Designing a minibinder against the Clp R domain of ClpB

The target, the Clp R domain of the chaperone ClpB from Rickettsia prowazekii: IDKFTAHAKSVIANHQSLAIKNDHQQILPLHLLSSLLSEETGIIQALINNIGGNINLLKDQVQLELNKIPKIQVDGGGQIYYSAEDLKVLEKSSSIAKDSGDSFVTIERIFEALTYDNTIAGKILTNNGINSKKLATAILHLRKG

The starting binder, a 93-residue minibinder: SDTLADIVIEIAEFNVRRATKRLRRIEKIKDEEERKRKAAEAKKAVEQALAGFRRNVARVKEVMNLSEETAREFKELAEQHEELARKFEELAQ

Predicted complex (target, then binder):
């Protein structure tokens, strides 16, 4: 599988913009999670609700961690690049989509991919009861019905 | 098709555009000591961006095969960062 949906591309663009707007040096899975929690389709909120999670609590925890990241104070803006762990999440989302028989990589597969790594974003999810097993089940329910 | 390569390219292009605008502003600074200081800061920033870009390229190569076109684009972007660093170095001297 080698194509992301329009919504997934929008989430990816937004997480890049978030890191730039905040003057962060690296684009992180934390930015990706933040972008997913704010996405417009409501799919991520529906998945969280199905699992019994609290999207507002997740948003608050993500914001607290974003606030801890040092800002680059360079005139004209600093350098920015992808973290290795963020690229790994995006590659993992493609792998999950392919293994699931999806034709495109969707935002729910990016969300699912975040649960596989021991990043700050992954820990926020799993500490709030959102793990890969529950999310895979919730995605199946959402698509059936 | 190469979404990971594309997003790495996009960020590298963003850094090049930002550094190019910064170069134009620094060239207009009349005070020689301020111009040299700003150029040294800008050189450091471009070198850090290049190092980050090279790490990103290395990761993309670990997870996928690059087309000749993509590999050439990565090389060209690295050369653009190097050229900007040289220009900032000249202004810093």
């Amino acid at each position: 599988i080698d194509k992301f949906t329009a919504h997934a591309k929008s989430v990816i663009a937004n997480h890049q913009s978030l890191a730039i707007k905040n003057d962060h040096q690296q684009i992180l899975p934390l930015h990706l999670l933040s972008s997913l929690l704010s996405e417009e389709t409501g799919i991520i909120q529906a998945l969280i609700n199905n699992i019994g999670g609290n999207i507002n609590l997740l948003k608050d925890q993500v914001q607290l961690e974003l606030n801890k990241i040092p800002k680059i104070q360079v005139d004209g803006g600093g350098q920015i690049y992808y973290s290795a762990e963020d690229l790994k999440v995006l590659e993992k989302s493609s792998s999950i989509a392919k293994d699931s028989g999806d034709s495109f990589v969707t935002i729910e597969r990016i969300f699912e991919a975040l649960t596989y790594d021991n990043t700050i974003a992954g820990k926020i999810l799993t500490n709030n009861g959102i793990n890969s097993k529950k999310l895979a089940t919730a995605i199946l329910h959402l698509r059936k019905g | 098709s190469d979404t990971l390569a594309d997003i790495v390219i996009e960020i590298a292009e963003f850094n090049v555009r930002r550094a190019t605008k910064r170069l134009r502003r620094i060239e207009k600074i009349k005070d020689e000591e301020e111009r040299k200081r700003k150029a040294a800061e800008a050189k450091k920033a471009v070198e850090q961006a290049l190092a980050g870009f090279r790490r990103n390229v290395a990761r993309v190569k670990e997870v996928m095969n690059l087309s000749e076109e993509t590999a050439r684009e990565f090389k060209e972007l690295a050369e653009q960062h190097e050229e900007l660093a040289r220009k900032f170095e000249e202004l810093a001297q």

At the outset, binder helix 1 lays L4, I7, V8, I11 and F14 along a largely hydrophobic surface that includes target I20, I27, I80, Y82, L87 and L90. Binder helix 2 meets the target between D75 and E91, and the binder's opening loop lies beside target F4. All structures and binding effects here are computed predictions, not experimental measurements. Each step changes the binder, starting from the best design so far.

Q: Could Q to T at position 48 cost the binder some of its grip on the target?

A: No, the predicted grip stays about as before. In helix 2, Q48 hydrogen-bonds to target Q79. The shorter threonine still touches Q79 but loses that bond, which therefore seems dispensable. Q48 stays.

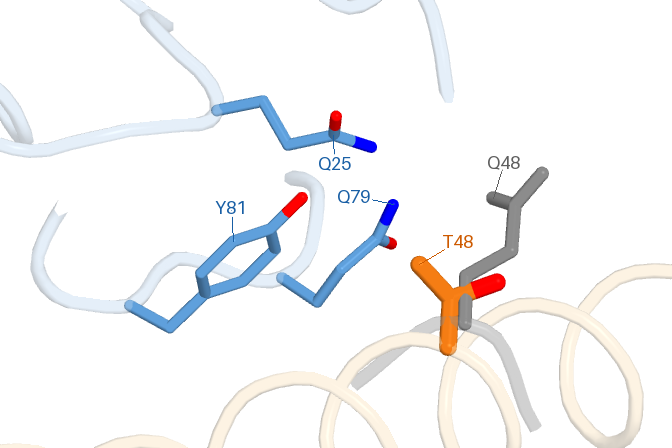
Q (gray) to T (orange) at position 48, with target Q25, Q79 and Y81 in blue. Only one of the repeated predictions is pictured each time, with dashes for its possible hydrogen bonds; some don't hold up in repeat predictions, and the text doesn't count them.

Q: Does Q to I at position 48 gain or lose affinity compared with the best design so far?

A: Neither; predicted affinity is roughly conserved. The nonpolar isoleucine leaves target Q79 and rests against target Q25. With both replacements tolerated, this position appears undemanding. The change is not kept.

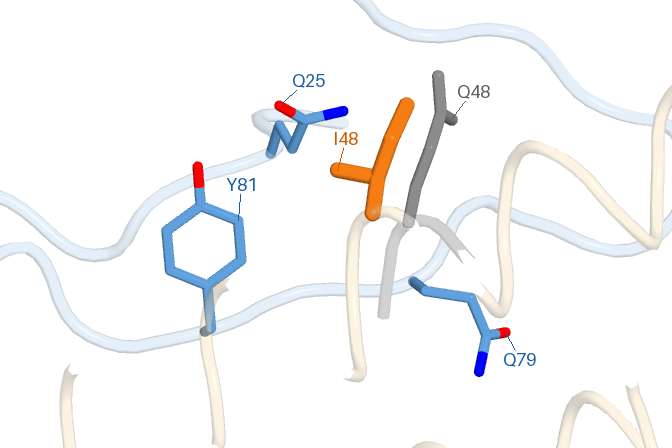
Q to I at position 48, beside target Q25, Q79 and Y81.

Q: In short, what is the expected effect of D to Y at position 2?

A: It is expected to enhance binding slightly. In the opening loop, binder D2 has no lasting contact. Tyrosine lies against target F4, K9 and I12, and its backbone hydrogen-bonds to that of F4. The ring probably helps anchor the loop by covering nonpolar surface. Y2 is carried forward.

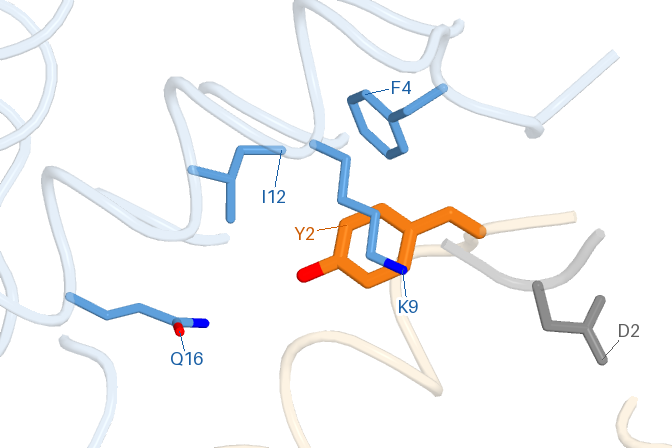
D to Y at position 2, with the old binder overlaid on the new pose, near target F4, K9 and I12.

Q: Would a variant with Y to Q at position 2 and R to E at position 22 improve our hit?

A: No, it is a large predicted setback. Q2 keeps target K9 but loses I12 and F4, including the backbone bond. In helix 1, R22 only grazes target V74, D75 and G77, while E22 touches G76. Losing the ring and placing an acid near target D75 could both hurt. Neither change is kept.

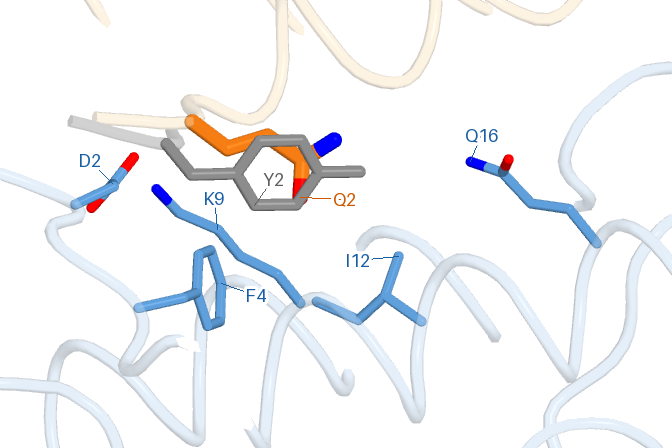
Y to Q at position 2, near target F4, K9 and I12.

Q: Could Y to P at position 2, with V to I at position 57, cost the binder some grip?

A: Yes, the modelled grip loosens. Proline touches only target K9 and lacks tyrosine's backbone bond to target F4, although binder S1 now bonds there. Position 57 in helix 2 has no stable contact either way, making proline the likelier cause. Both changes are dropped.

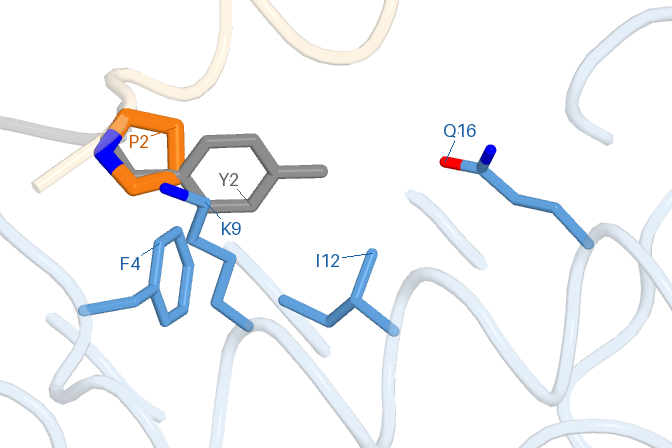
Y to P at position 2, near target F4, K9 and I12.

Q: Does combining Y to W at position 2 with I to N at position 7 gain or lose affinity?

A: It loses a great deal of predicted affinity. Tryptophan keeps the backbone bond and touches target K9 and I12, but no longer rests against F4. Binder I7 contacts target F4, I12, Y82 and L90; asparagine retains only Y82, hydrogen-bonding to it and to target Q16. A polar group may suit this greasy patch poorly, though the changes are not separated. Neither is kept.

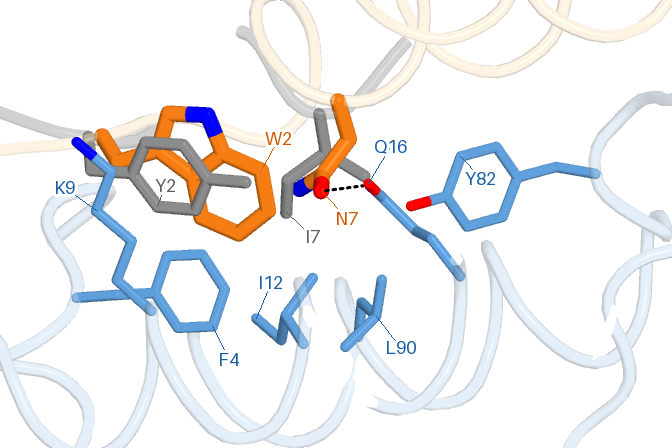
Y to W at position 2 and I to N at position 7, with target F4, I12, Q16 and Y82.

Q: Briefly, what should N to W at position 56 do to binding?

A: It is expected to diminish binding. In helix 2, N56 touches target Y82 and L87 and hydrogen-bonds to the Y82 backbone. Tryptophan loses Y82 and lies against target S83, A84 and L87. Bulk apparently cannot replace the small amide's well-placed bond. N56 stays.

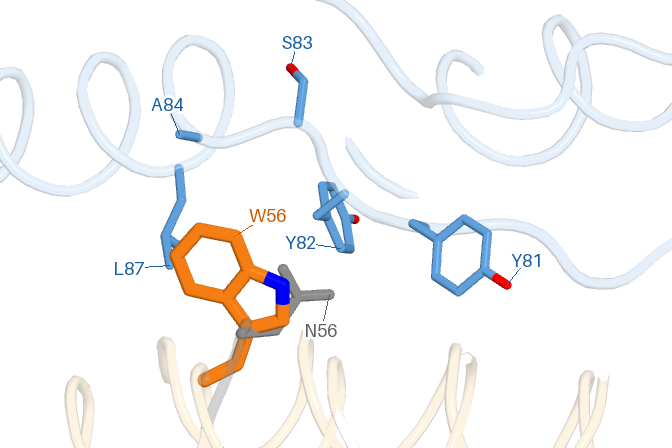
N to W at position 56, with target Y82, S83, A84 and L87.

Q: Would adopting R to F at position 59 and M to R at position 64 improve our hit?

A: Yes, an improvement is predicted. In helix 2, R59 touches target L87 and forms a salt bridge with E91; phenylalanine spreads across L87, K88 and E91. In the following loop, M64 hardly reaches target D2, whereas arginine forms salt bridges with target D2 and E91 and hydrogen-bonds to S94. The pair may add nonpolar contact while preserving a charged partner for E91, but neither earns the credit alone. Both are carried forward.

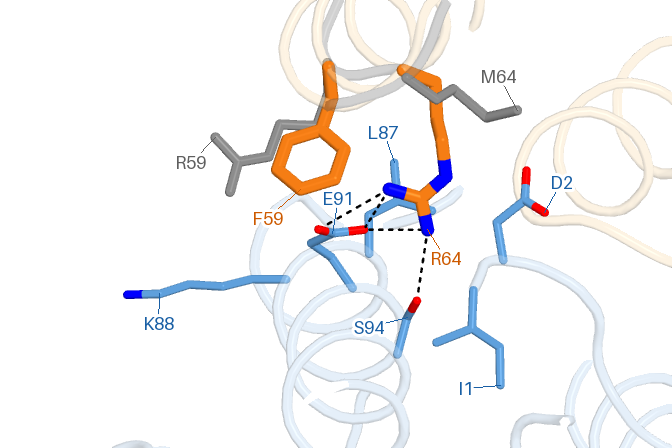
R to F at position 59 and M to R at position 64, with target D2, L87, K88, E91 and S94.

Q: Could I to A at position 7, with A to L at position 71, cost the binder some grip?

A: No, the predicted grip tightens slightly. Alanine gives up target F4, I12 and L90, keeps Y82, and hydrogen-bonds through its backbone to target Q16. Position 71 in helix 3 has no lasting target contact before or after. The contacts do not clearly explain the gain. Both changes are carried forward.

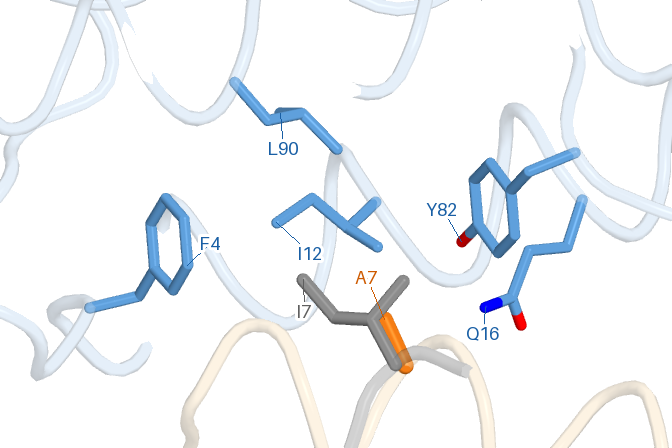
I to A at position 7, among target F4, I12, Q16, Y82 and L90.

Q: Does T to H at position 3 gain or lose affinity?

A: Neither; computed affinity is about the same. In the opening loop, T3 touches target D2, and histidine also reaches target K3, with no evident benefit. T3 stays.

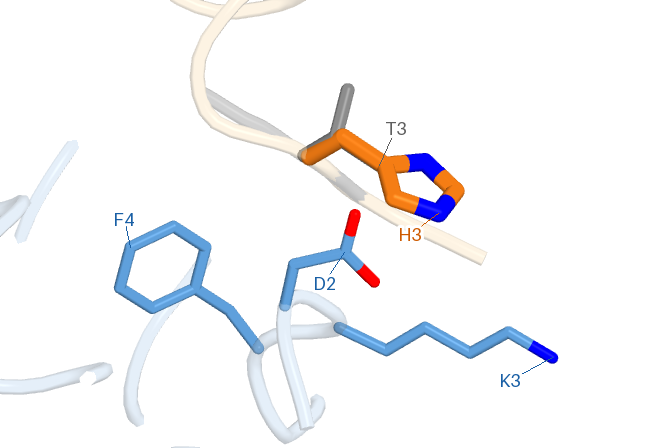
T to H at position 3, beside target D2, K3 and F4.

Q: What is the expected effect of F to D at position 59?

A: It is expected to diminish binding. Aspartate keeps target L87 but loses the ring's contacts with K88 and E91. A short acid probably covers this helix poorly and may be repelled by E91. F59 stays.

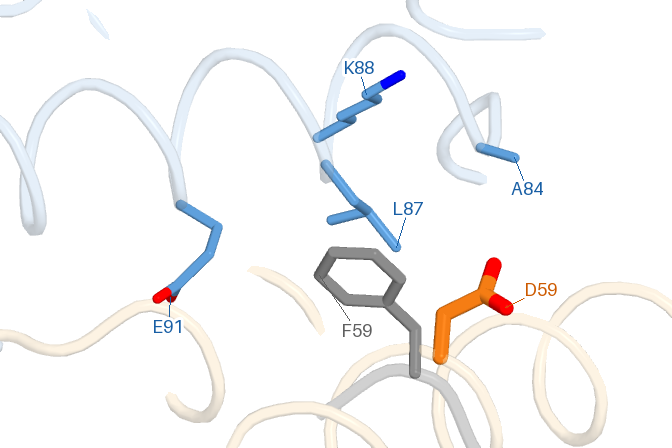
F to D at position 59, facing target L87, K88 and E91.

Q: Would I to V at position 11, with R to K at position 24, improve our hit?

A: No, it is predicted to be a lateral change. Valine, smaller but still branched and hydrophobic, preserves isoleucine's contacts with target Q16, I27, I80 and Y82. Farther along helix 1, neither residue at position 24 engages the target steadily. Neither change is kept.

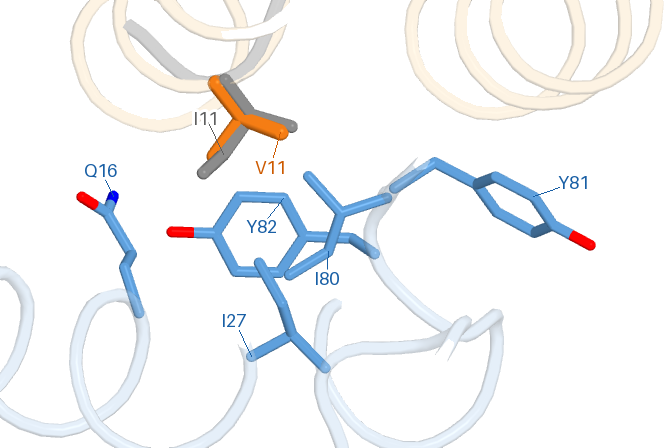
I to V at position 11, among target Q16, I27, I80 and Y82.

Q: Could Y to F at position 2, with F to D at position 59, cost the binder some grip?

A: Yes, the computed grip loosens. F2 reproduces tyrosine's contacts, including the backbone bond, while D59 again loses target K88 and E91. Since D59 is unfavorable alone, it is the likely cause. Both changes are dropped.

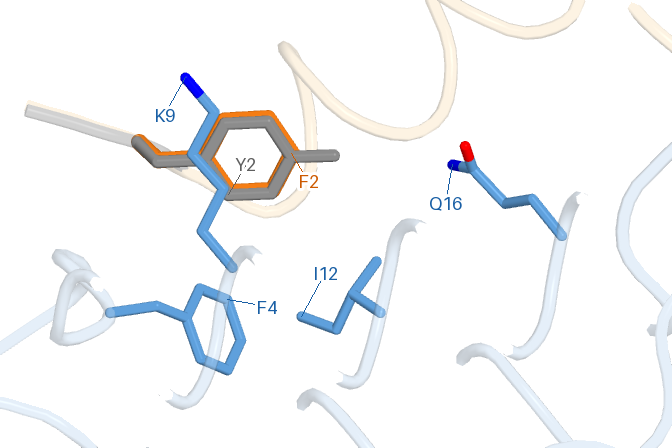
Y to F at position 2, near target F4, K9 and I12.

Q: Does combining N to Y at position 15 with R to Y at position 64 gain or lose affinity?

A: Neither; predicted affinity holds about level. In helix 1, Y15 trades a hydrogen bond to the target I80 backbone for contact with G78, Q79 and I80. Y64 loses the salt bridge to target E91 but touches target I1, D2 and E91 and hydrogen-bonds to S94. Gains may offset losses. Neither change is kept.

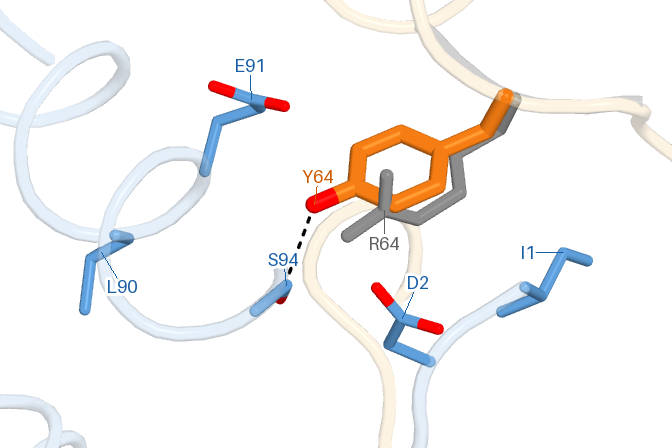
R to Y at position 64, with target I1, D2, E91 and S94.

Q: In brief, what is expected from F to M at position 14 together with F to Y at position 59?

A: Essentially no effect on binding is expected. M14 keeps target I20 but loses I80. Y59 covers target L87, K88 and E91 as phenylalanine does, suggesting that either ring serves. Both phenylalanines stay.

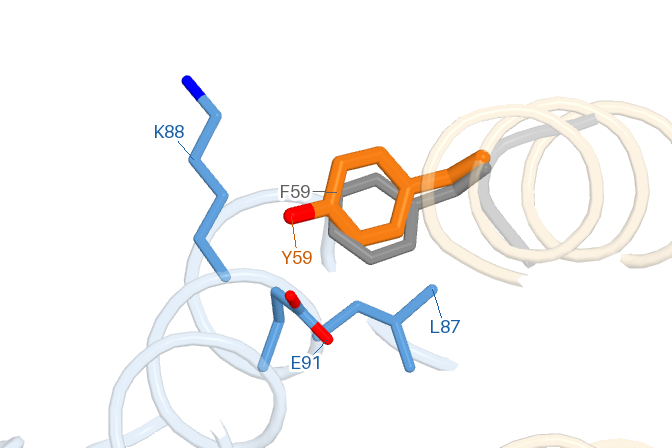
F to Y at position 59, facing target L87, K88 and E91.

Q: Would G to L at position 52 improve our hit?

A: No, the prediction is a sideways move. In helix 2, glycine only brushes target Y81, and leucine settles against it. Binder N56 meanwhile loses its close fit with target Y82, which may cancel any benefit. G52 stays.

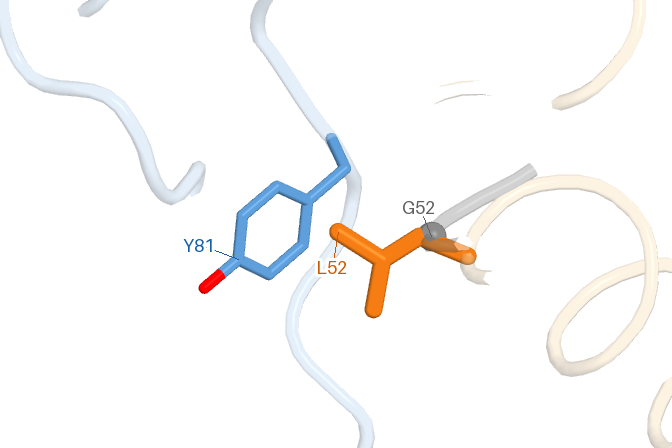
G to L at position 52, beside target Y81.

Q: Could E to N at position 10, with A to H at position 49, cost the binder some grip?

A: Yes, the predicted grip loosens. In helix 1, E10 hydrogen-bonds to target Q16, which the shorter asparagine scarcely reaches. In helix 2, A49 touches target Q79, and histidine adds bonds to the backbones of G78 and Q79. Binder Y2 also fits less closely against target F4, and binder I11 loses Q16. The losses may outweigh the new bonds, and either change could be responsible. Neither is kept.

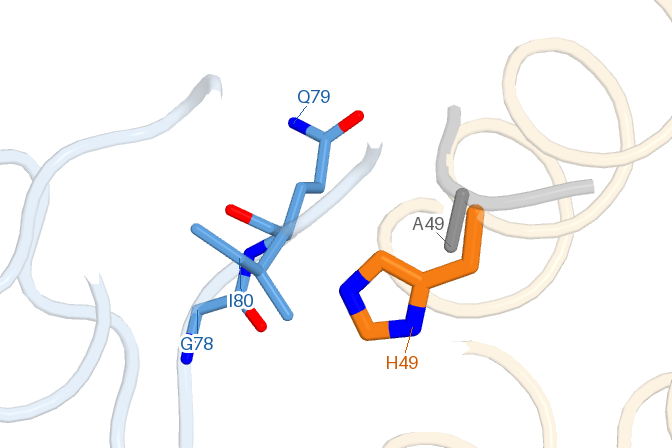
A to H at position 49, with target G78, Q79 and I80.

Q: Does F to L at position 14 gain or lose affinity?

A: Neither; modelled affinity is largely conserved. Like methionine, leucine holds target I20 and lets go of I80, so a nonpolar contact with I20 may be enough. F14 stays.

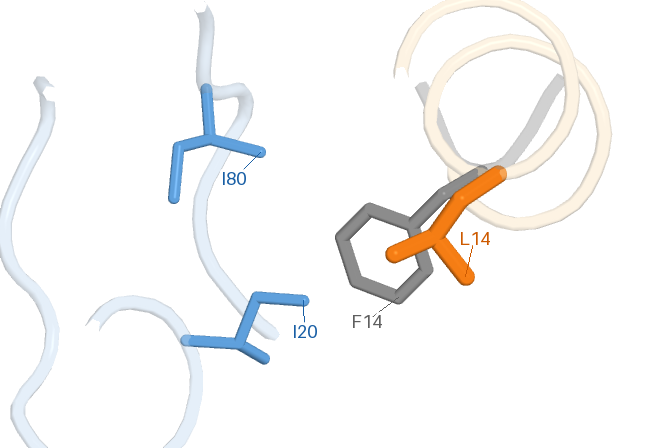
F to L at position 14, beside target I20 and I80.

Q: What is the expected effect of R to E at position 64?

A: No appreciable effect is expected. Glutamate loses the salt bridge to target E91 and still touches target D2, now placing like charges together. The contacts do not explain this tolerance, but a positive charge here seems unnecessary. R64 stays.

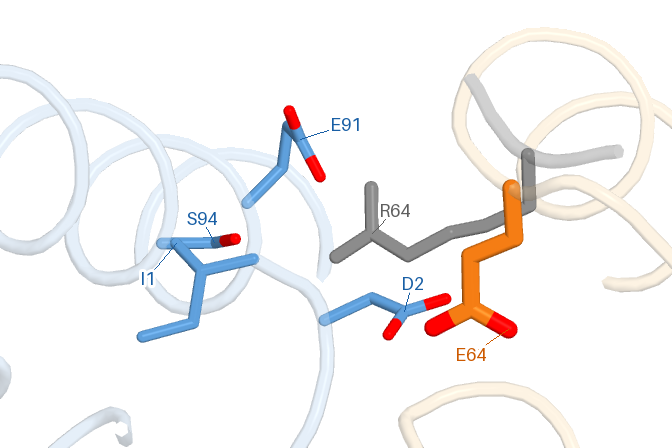
R to E at position 64, with target I1, D2, E91 and S94.

The best design overall: SYTLADAVIEIAEFNVRRATKRLRRIEKIKDEEERKRKAAEAKKAVEQALAGFRRNVAFVKEVRNLSEETLREFKELAEQHEELARKFEELAQ

It carries D to Y at position 2, I to A at position 7, R to F at position 59, M to R at position 64 and A to L at position 71, and is predicted to bind far better than the starting design.

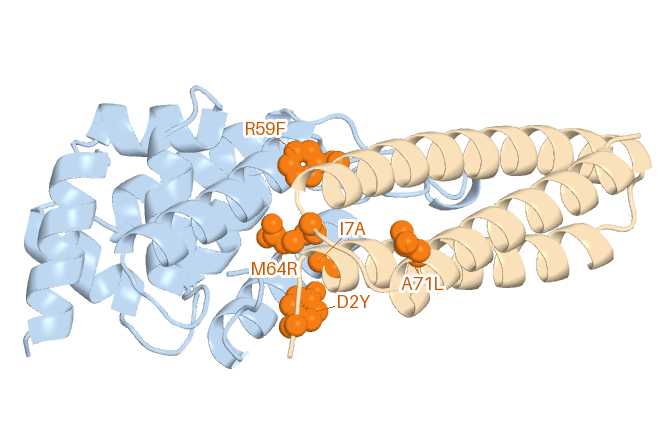
The final complex, with the target pale blue, the binder pale orange and side chains that differ from the start as orange spheres.

For this target, the predictions favor an aromatic residue at binder position 2, against target F4, K9 and I12, and another at position 59, across target L87, K88 and E91. Tyrosine and phenylalanine make matching contacts at both sites. Along helix 1, they are consistent with a branched hydrophobic residue at position 11, facing target I27, I80 and Y82, and a nonpolar one at 14, facing target I20. Alanine suffices at 7, at least alongside binder L71.

The predictions also favor keeping binder N56 bonded to the target Y82 backbone and, less certainly, binder E10 bonded to target Q16. Positions 48, 52 and 64 tolerate the alternatives tried. The clearest things to avoid are aspartate at 59 and tryptophan at 56. Glutamine or proline at 2 and asparagine at 7 also look unfavorable, though each appears only alongside another change.